Mutations in a minibinder against an ImmA/IrrE family metallo-endopeptidase

The target was an ImmA/IrrE family metallo-endopeptidase from Rhodococcus sp. SGAir0479.

Target sequence: MSVETVAQIRERARNDAWAVLDQYWDDGVFPVDPIKVAGAMGIKVYSASLESDCFGMIIGAPDGSADIYLDADQPLNRLRFTCAHEIGHYVDNTSKIDGTELAFVDRRSDAGRGTAPEVYANEFAGSLLMPADQISRELERNPSMTPMELAAKFEVSLDAMRYRLNLLKNG

Starting binder sequence: MLDDLPKVTIKVSKEDGIYRLEVEMNGKKDVRYVREDGTLAAAENGDHLPKYLEKHFLKVMKIVLESRQ

Modelled complex:
Amino acid sequence: MSVETVAQIRERARNDAWAVLDQYWDDGVFPVDPIKVAGAMGIKVYSASLESDCFGMIIGAPDGSADIYLDADQPLNRLRFTCAHEIGHYVDNTSKIDGTELAFVDRRSDAGRGTAPEVYANEFAGSLLMPADQISRELERNPSMTPMELAAKFEVSLDAMRYRLNLLKNG
Amino acid sequence: MLDDLPKVTIKVSKEDGIYRLEVEMNGKKDVRYVREDGTLAAAENGDHLPKYLEKHFLKVMKIVLESRQ
Repeated sequence: MSVETVAQIRERARNDAWAVLDQYWDDGVFPVDPIKVAGAMGIKVYSASLESDCFGMIIGAPDGSADIYLDADQPLNRLRFTCAHEIGHYVDNTSKIDGTELAFVDRRSDAGRGTAPEVYANEFAGSLLMPADQISRELERNPSMTPMELAAKFEVSLDAMRYRLNLLKNG
Repeated sequence: MLDDLPKVTIKVSKEDGIYRLEVEMNGKKDVRYVREDGTLAAAENGDHLPKYLEKHFLKVMKIVLESRQ
């Protein structure tokens, strides 16, 4: 069994995010609402009061569905990215893990770690919320848009948009 | 729109080597007291929390308390 490279993981995540949008979201509607996407997929989403540096978690249910818990104490744009990230864990694991064994707890102190599941979930979330072709179209319409203006338009954090733009520039 | 999501509250504490996990979910509250070795010392408010969630929330409790370093 071969180990996926970072590039292979990212490509799989991008393809999977596109497939999720194709199946569960209206084509051409922008920005994407990840909470509605999760609901359409049968995932239960909760607003959680978590006394920690934990920004979200996903726990698989016995019936093959899952629960997403989003920390209520984060800015809405960060919360939307967190939700998309947890959907990524769900998609990455749906066919390969007993539903009761699916569990990810995502802490702020773990942000940026290079484990394969986190690489997948981050790329999935970025692709779901900030599709490359949509960013390109926005910049074609207004080439002077700043990362802050793009983040506002895509309803994501400035940090998420900066990370996304850097990836698209280098990719 | 976030105000329309169902709410969960998870409270954790540690005193004298005992972890206390309190979860309020679906209008019901469950409390678990867990020793440092992971064994259950006591429970309050019955079996309102589904067992699959209890297992994972206990893992969350340890993560939360470690982050308070």

All structures and outcomes described here were computed, and none was confirmed by experiment.

1. The first round combined P6E, L53I, F57V and R68M in the binder. P6 lay against target Y46, L53 and F57 shared target I59, F57 also reached target M57 and Y69, and R68 formed a salt bridge with target E51. The variant was expected to be a weaker binder than the starting design, which remained the incumbent. E6 paired with target K44, but V57 lost contact, I53 only grazed the target and M68 gave up the salt bridge. These losses probably outweighed the gain.

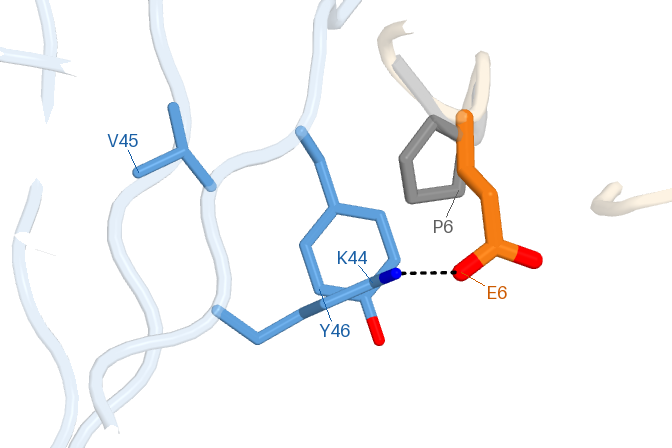
P6E beside target K44, V45 and Y46, with the old side chain gray, the new one orange and target residues blue. These views use one predicted model apiece and draw its polar contacts as dashes; the text follows the consensus of the predictions, so the two can differ.

2. K11R changed a strand residue resting on target E51, and H56Y a helix residue that touched target I59 and hydrogen-bonded to the target's T100 backbone. The pair was computed to be neutral and was not kept. R11 formed a salt bridge with E51, while Y56 traded the hydrogen bond for packing on target E101 and A103, perhaps an even exchange.

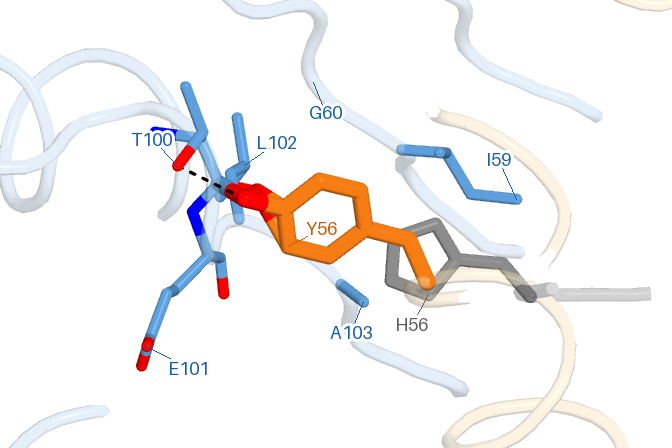
H56Y near target I59 and T100 to A103.

3. V8N and I10T altered the binder's first strand, whose backbone paired with target S47 and S49. V8 sat against target Y46, A48 and Y69, and I10 against target L50. A much weaker binder was expected, and no reliable complex emerged. Polar side chains probably suited this largely nonpolar patch poorly.

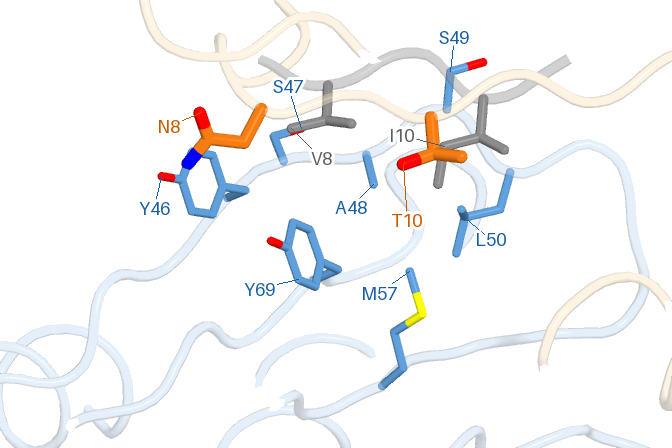
V8N and I10T, laid onto the incumbent's pose, near target Y46, A48, L50 and Y69.

4. L5E replaced a loop leucine nestled against target I35, V45 and S47, while L53A shortened the leucine on target I59. Together they were computed to be unfavorable. The binder's placement became uncertain, plausibly because a charge is costly to bury against isoleucine and valine.

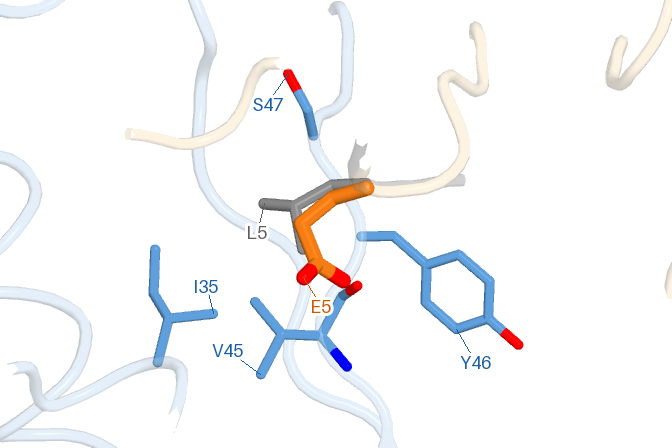
L5E beside target I35, V45 and S47.

5. This round brought L2F, L5H, I10V and S67P. L2 touched target L79, L5 and I10 held their nonpolar sites, and S67 brushed target D53. The combination was computed to be strongly unfavorable, leaving no dependable model. Altered packing or a proline in the helix could each have contributed.

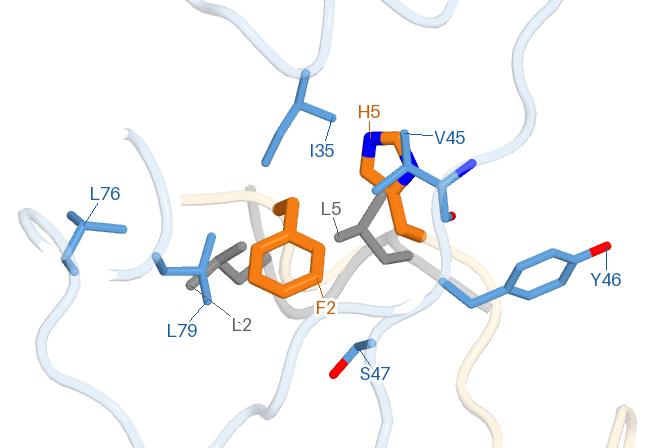
L2F and L5H near target I35, V45, L76 and L79.

6. V8A and I10L revisited the strand residues on target Y46 and L50, alongside L53N at target I59 and N26K, which had no steady partner. This variant was expected to be a far weaker binder. It could not be placed with confidence, possibly because alanine and leucine fitted the strand's packing sites poorly.

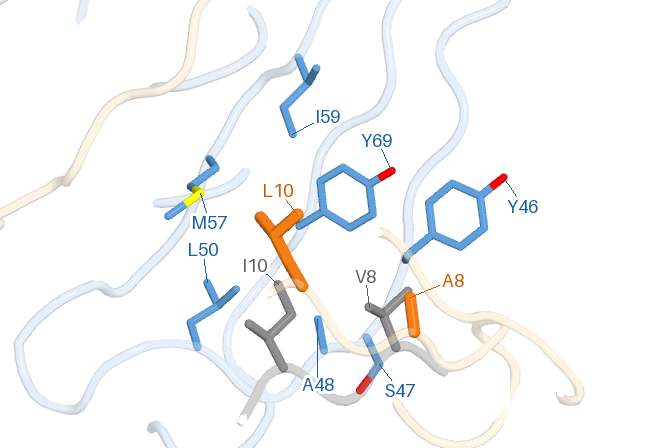
V8A and I10L near target Y46, A48, L50 and M57.

7. V8M and L53M put methionines in place of the valine on target Y46, A48 and Y69 and the leucine on target I59. The change was computed to be unfavorable. M8 kept the backbone pairing but lost A48, M53 left I59, and binder F57 lost Y69. The longer, flexible side chains seemed to fit less snugly.

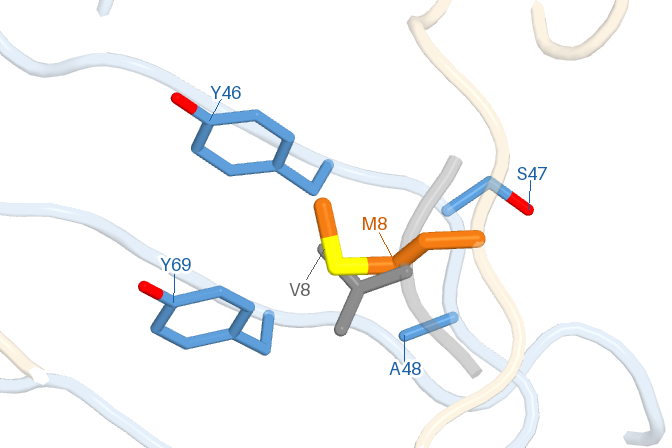
V8M beside target Y46, A48 and Y69.

8. L5D, Y52F, F57L and S67N came next. L5 lay on target I35 and V45, F57 on target M57, I59 and Y69, and S67 near target D53. Y52 covered target G60 to P62 and hydrogen-bonded to target D67. The result was expected to be a much weaker binder, with no trustworthy pose. A charge at position 5 and removal of the tyrosine hydroxyl were both plausible causes.

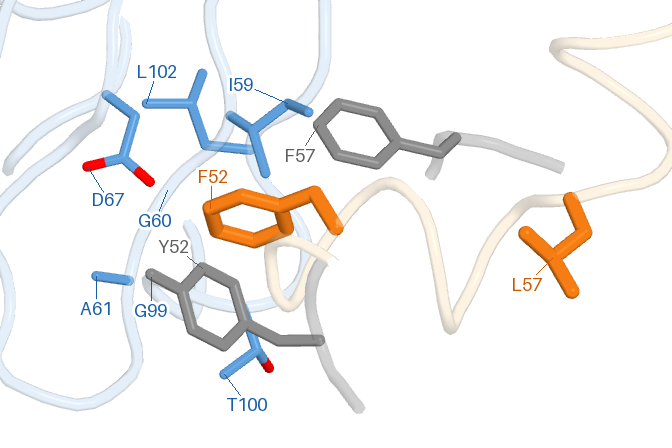
Y52F and F57L, laid onto the incumbent's pose, near target I59, G60, A61 and D67.

9. L5F enlarged the residue on target I35 and V45, and M25V shortened a second-strand residue that reached target Y46. Computation rated the pair strongly unfavorable and gave no convincing complex. Both side chains remained nonpolar, suggesting that shape also mattered.

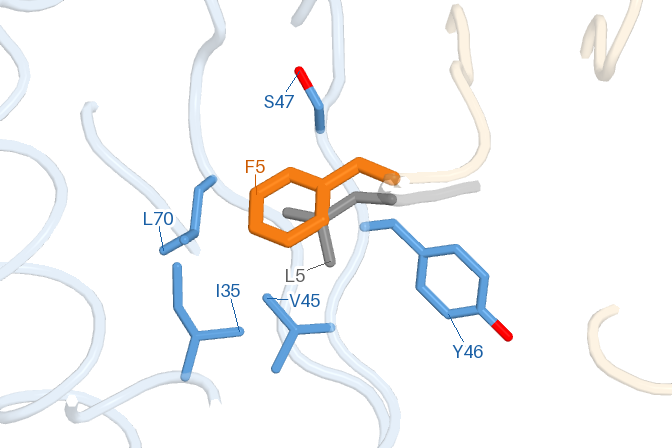
L5F beside target I35, V45 and Y46.

10. L2I and V8I made conservative changes at target L79 and at target Y46, A48 and Y69, respectively. The variant was expected to bind about as well as the incumbent, which stayed. Both isoleucines kept the earlier contacts, and binder L5 and V64 picked up target Y46 and R107. Position 8 apparently tolerated a slightly larger β-branched residue.

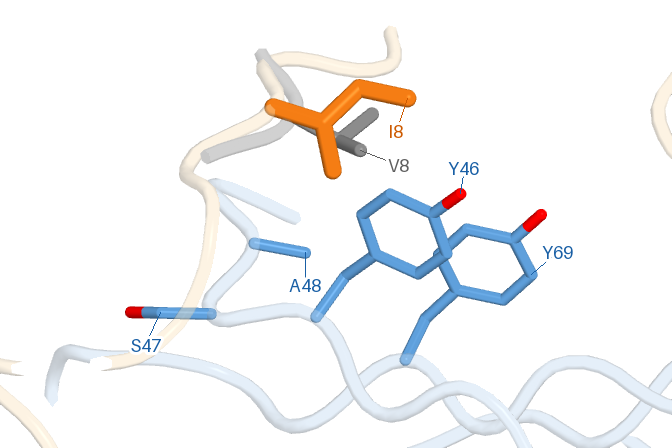
V8I beside target Y46, A48 and Y69.

11. K7Y and I10Y placed tyrosines on the first strand, where K7 skimmed target S47 and I10 met target L50. The expectation was a weaker binder. Its position was unresolved, though a ring at position 10 may have crowded the paired strands.

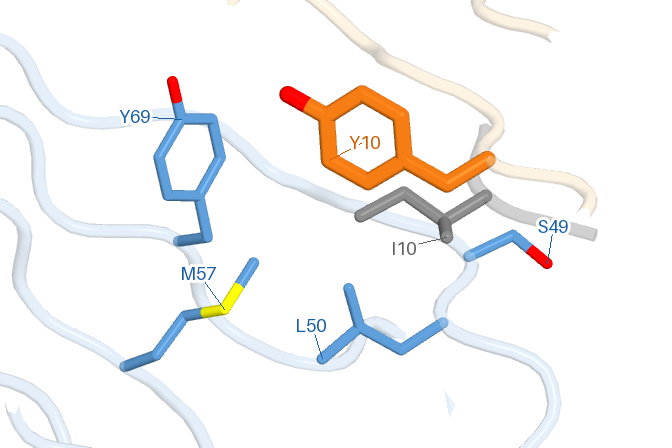
I10Y near target S49, L50, M57 and Y69.

12. L53A and F57Y changed the residues sharing target I59, of which F57 also met target M57 and Y69. Little difference was computed, and neither was adopted. A53 lost contact, while Y57 left M57 but hydrogen-bonded to Y69. Unless that bond compensated, L53 was dispensable, pointing to L5E as the likelier culprit in round 4.

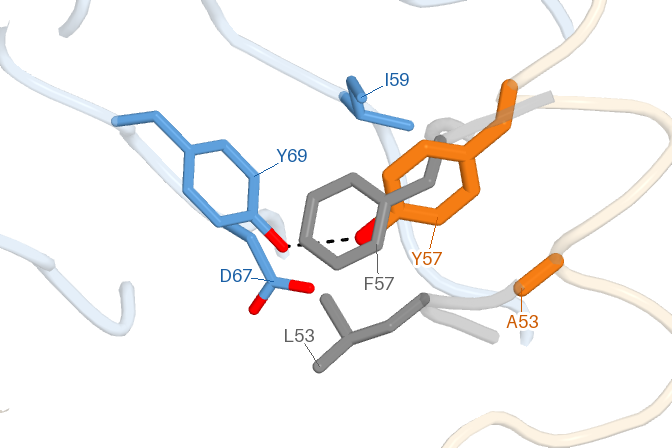
F57Y and L53A near target I59, D67 and Y69, with the old binder laid onto the new pose.

13. V60P and R68K altered the helix, where V60 rested on target M57 and V105 and R68 paired with target E51. These mutations were computed to be highly unfavorable, and the pose was unreliable. Lysine preserved the charge, so helix disruption by proline seemed the likelier explanation.

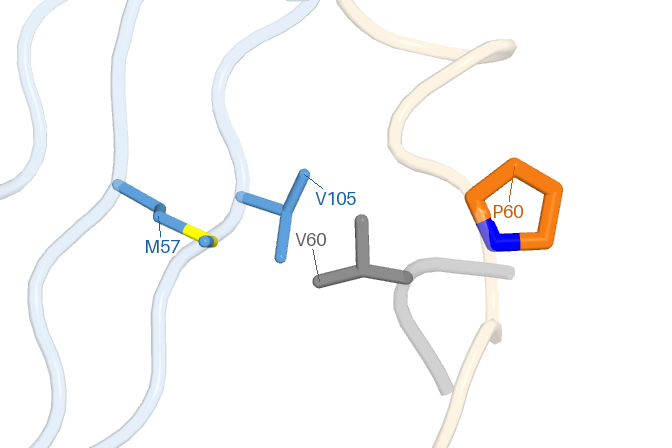
V60P, laid onto the incumbent's pose, beside target M57 and V105.

14. V60A and I63Q replaced the helix residues that shared target V105. The variant was expected to be a stronger binder and became the incumbent. A60 still touched V105, and its backbone hydrogen-bonded to target R107, while Q63 both packed against R107 and hydrogen-bonded to it. A smaller residue and a polar one may have let the helix settle against this arginine, although their contributions were not separated.

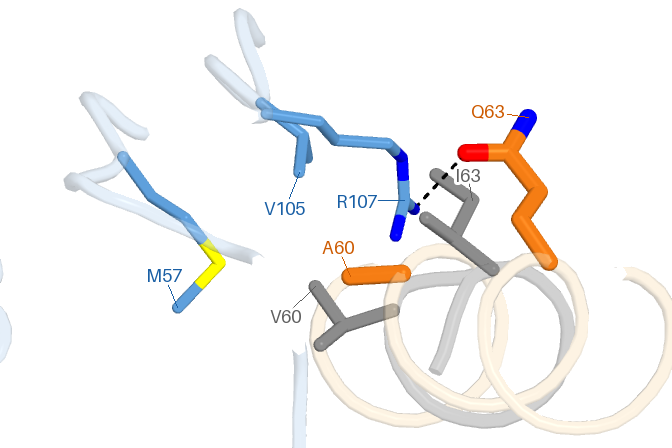
V60A and I63Q beside target M57, V105 and R107.

15. H48F, L53S, H56T and F57V followed. Loop residue H48 had no steady partner, whereas L53, H56 and F57 all touched target I59, with H56 also on target A103 and F57 on target M57 and Y69. The set was computed to be strongly favorable, and all four were carried forward. F48 packed on target Y46 and Y69, while the three smaller residues made little or no contact. Binder I10 gained target M57 and Y69, and binder K51 paired with target D67, though some other packing was lost. The interface seemed to rearrange around the new ring, which might explain why F57V was accommodated here after appearing in the weaker round 1 variant.

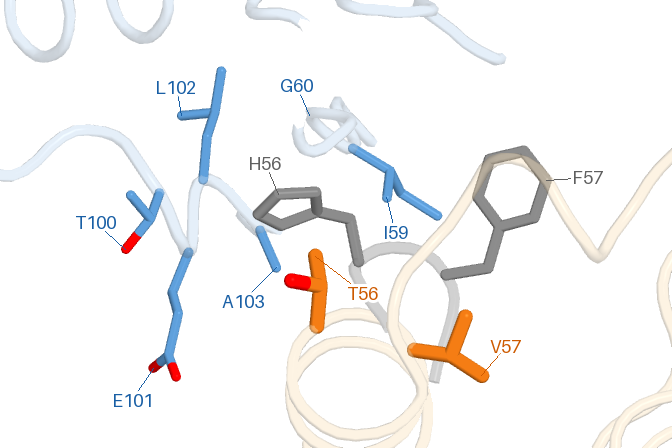
H56T and F57V near target I59 and T100 to A103, with the old binder laid onto the new pose.

16. L2M, I10Q, K51R and E66I were applied to the new incumbent. L2 touched target L79, I10 lay on target L50, M57 and Y69, and K51 and E66 formed salt bridges with target D67 and R107, respectively. A weaker binder was expected. M2 broadened its contacts and R51 kept its bridge, but Q10 lost Y69 and I66 could not pair with R107. Either loss could have contributed.

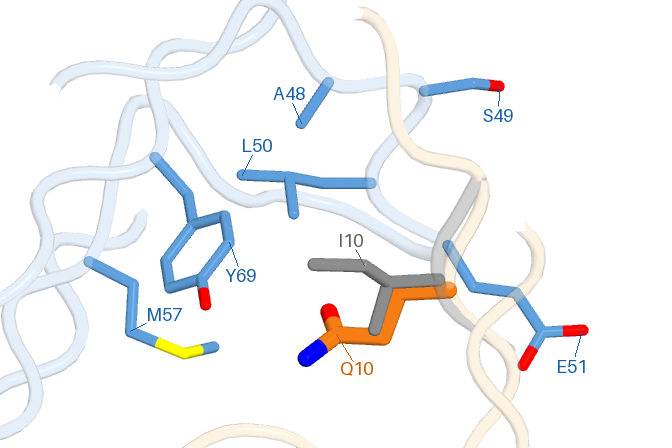
I10Q beside target L50, M57 and Y69.

17. P6E changed the proline on target Y46, and E54P a helix residue with no lasting target contact. The computed effect was neutral, so the incumbent stood. E6 again paired with target K44 and kept the backbone bond to target S47, while P54 stayed clear. A salt bridge that was probably exposed to solvent appeared to add little.

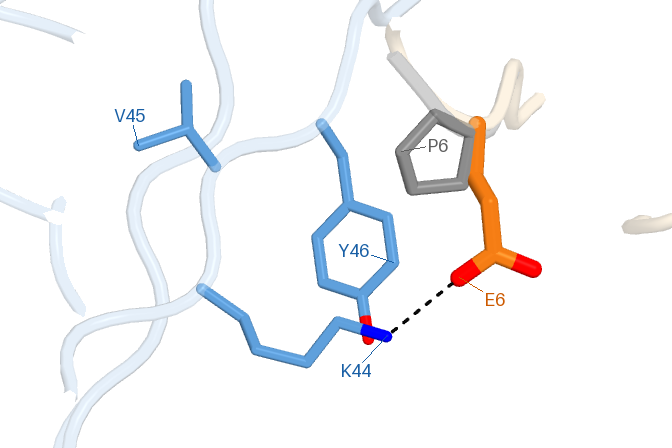
P6E beside target K44, V45 and Y46.

18. This round combined L2V, T9L, Y52M and Q63W. L2 touched target L79 and T9 grazed target S49. Y52 hydrogen-bonded to target D67 and Y69, and Q63 now did so to the target backbone at A103 and V105. The variant was expected to be a far weaker binder. V2 and L9 gained packing, but M52 and W63 lost those hydrogen bonds, and binder F48 left target Y46 and Y69. Nonpolar bulk apparently could not replace the polar anchors.

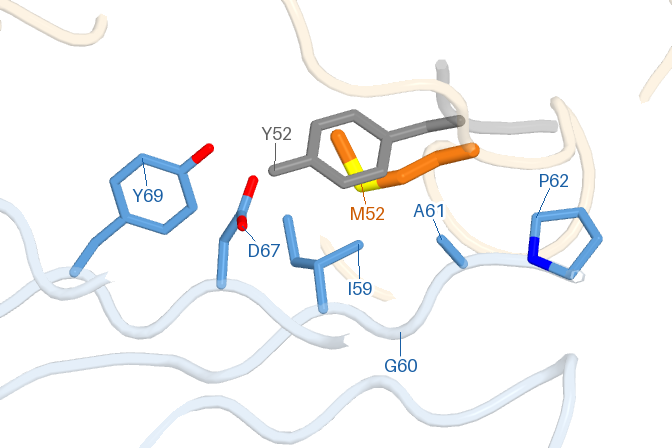
Y52M near target I59, A61, D67 and Y69.

19. L2V, L5F and P6L altered the N-terminal loop, whose residues lay on target L79, I35, V45 and Y46, while K51R changed the partner of target D67. They were computed to be unfavorable. V2 lost L79, yet F5, L6 and R51 kept their predecessors' partners, and R51 added a hydrogen bond to target S65. Beyond the loss at L79, the contacts offered little explanation.

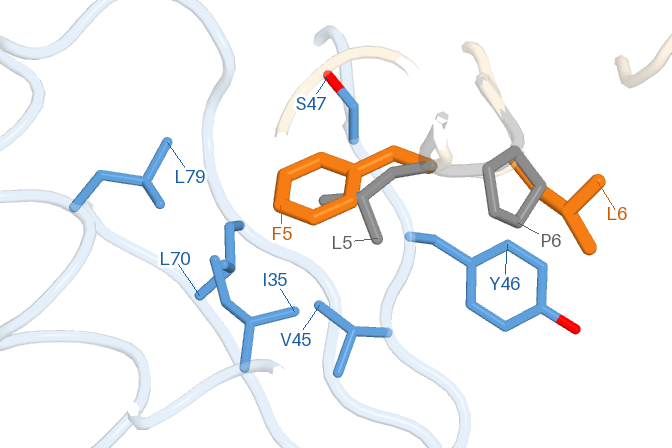
L5F and P6L near target I35, V45, Y46 and L79.

The best design was that of round 15, carrying H48F, L53S, H56T, F57V, V60A and I63Q. It had a confidently modelled interface and was expected to be a much stronger binder than the starting design.

Final binder sequence: MLDDLPKVTIKVSKEDGIYRLEVEMNGKKDVRYVREDGTLAAAENGDFLPKYSEKTVLKAMKQVLESRQ

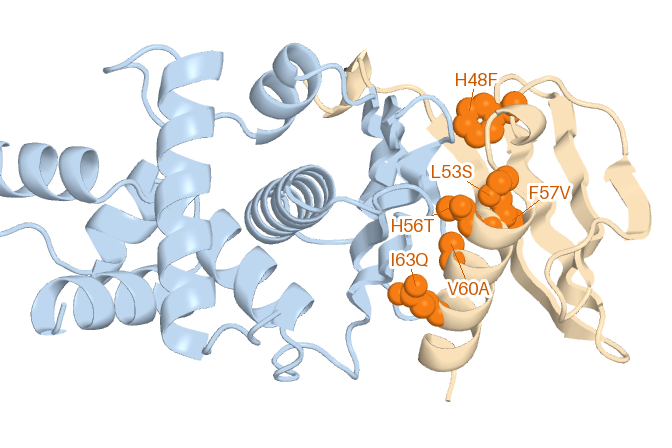
The final complex, with the target pale blue, the binder pale orange and side chains that differ from the start as orange spheres.

The predictions favored a binder whose backbone paired with target S47 and S49, supported by closely fitting nonpolar side chains. These were leucine at position 5 on target I35 and V45, valine or isoleucine at 8 on target Y46, A48 and Y69, and isoleucine at 10 on target L50 and M57. Every variant altered at 5 or 10 fared worse, although always with other mutations present.

Around this strand, the predictions favored phenylalanine at 48 against target Y46 and Y69, small residues at 53, 56, 57 and 60 in that setting, and polar anchors. Y52 and K51 engaged target D67, Q63 the target backbone at A103 and V105, and E66 target R107. The changes to avoid, judging from combined mutations, were charged or aromatic residues at 5, polar ones at 8 and 10, proline at 60, and nonpolar replacements for Y52, Q63 or E66.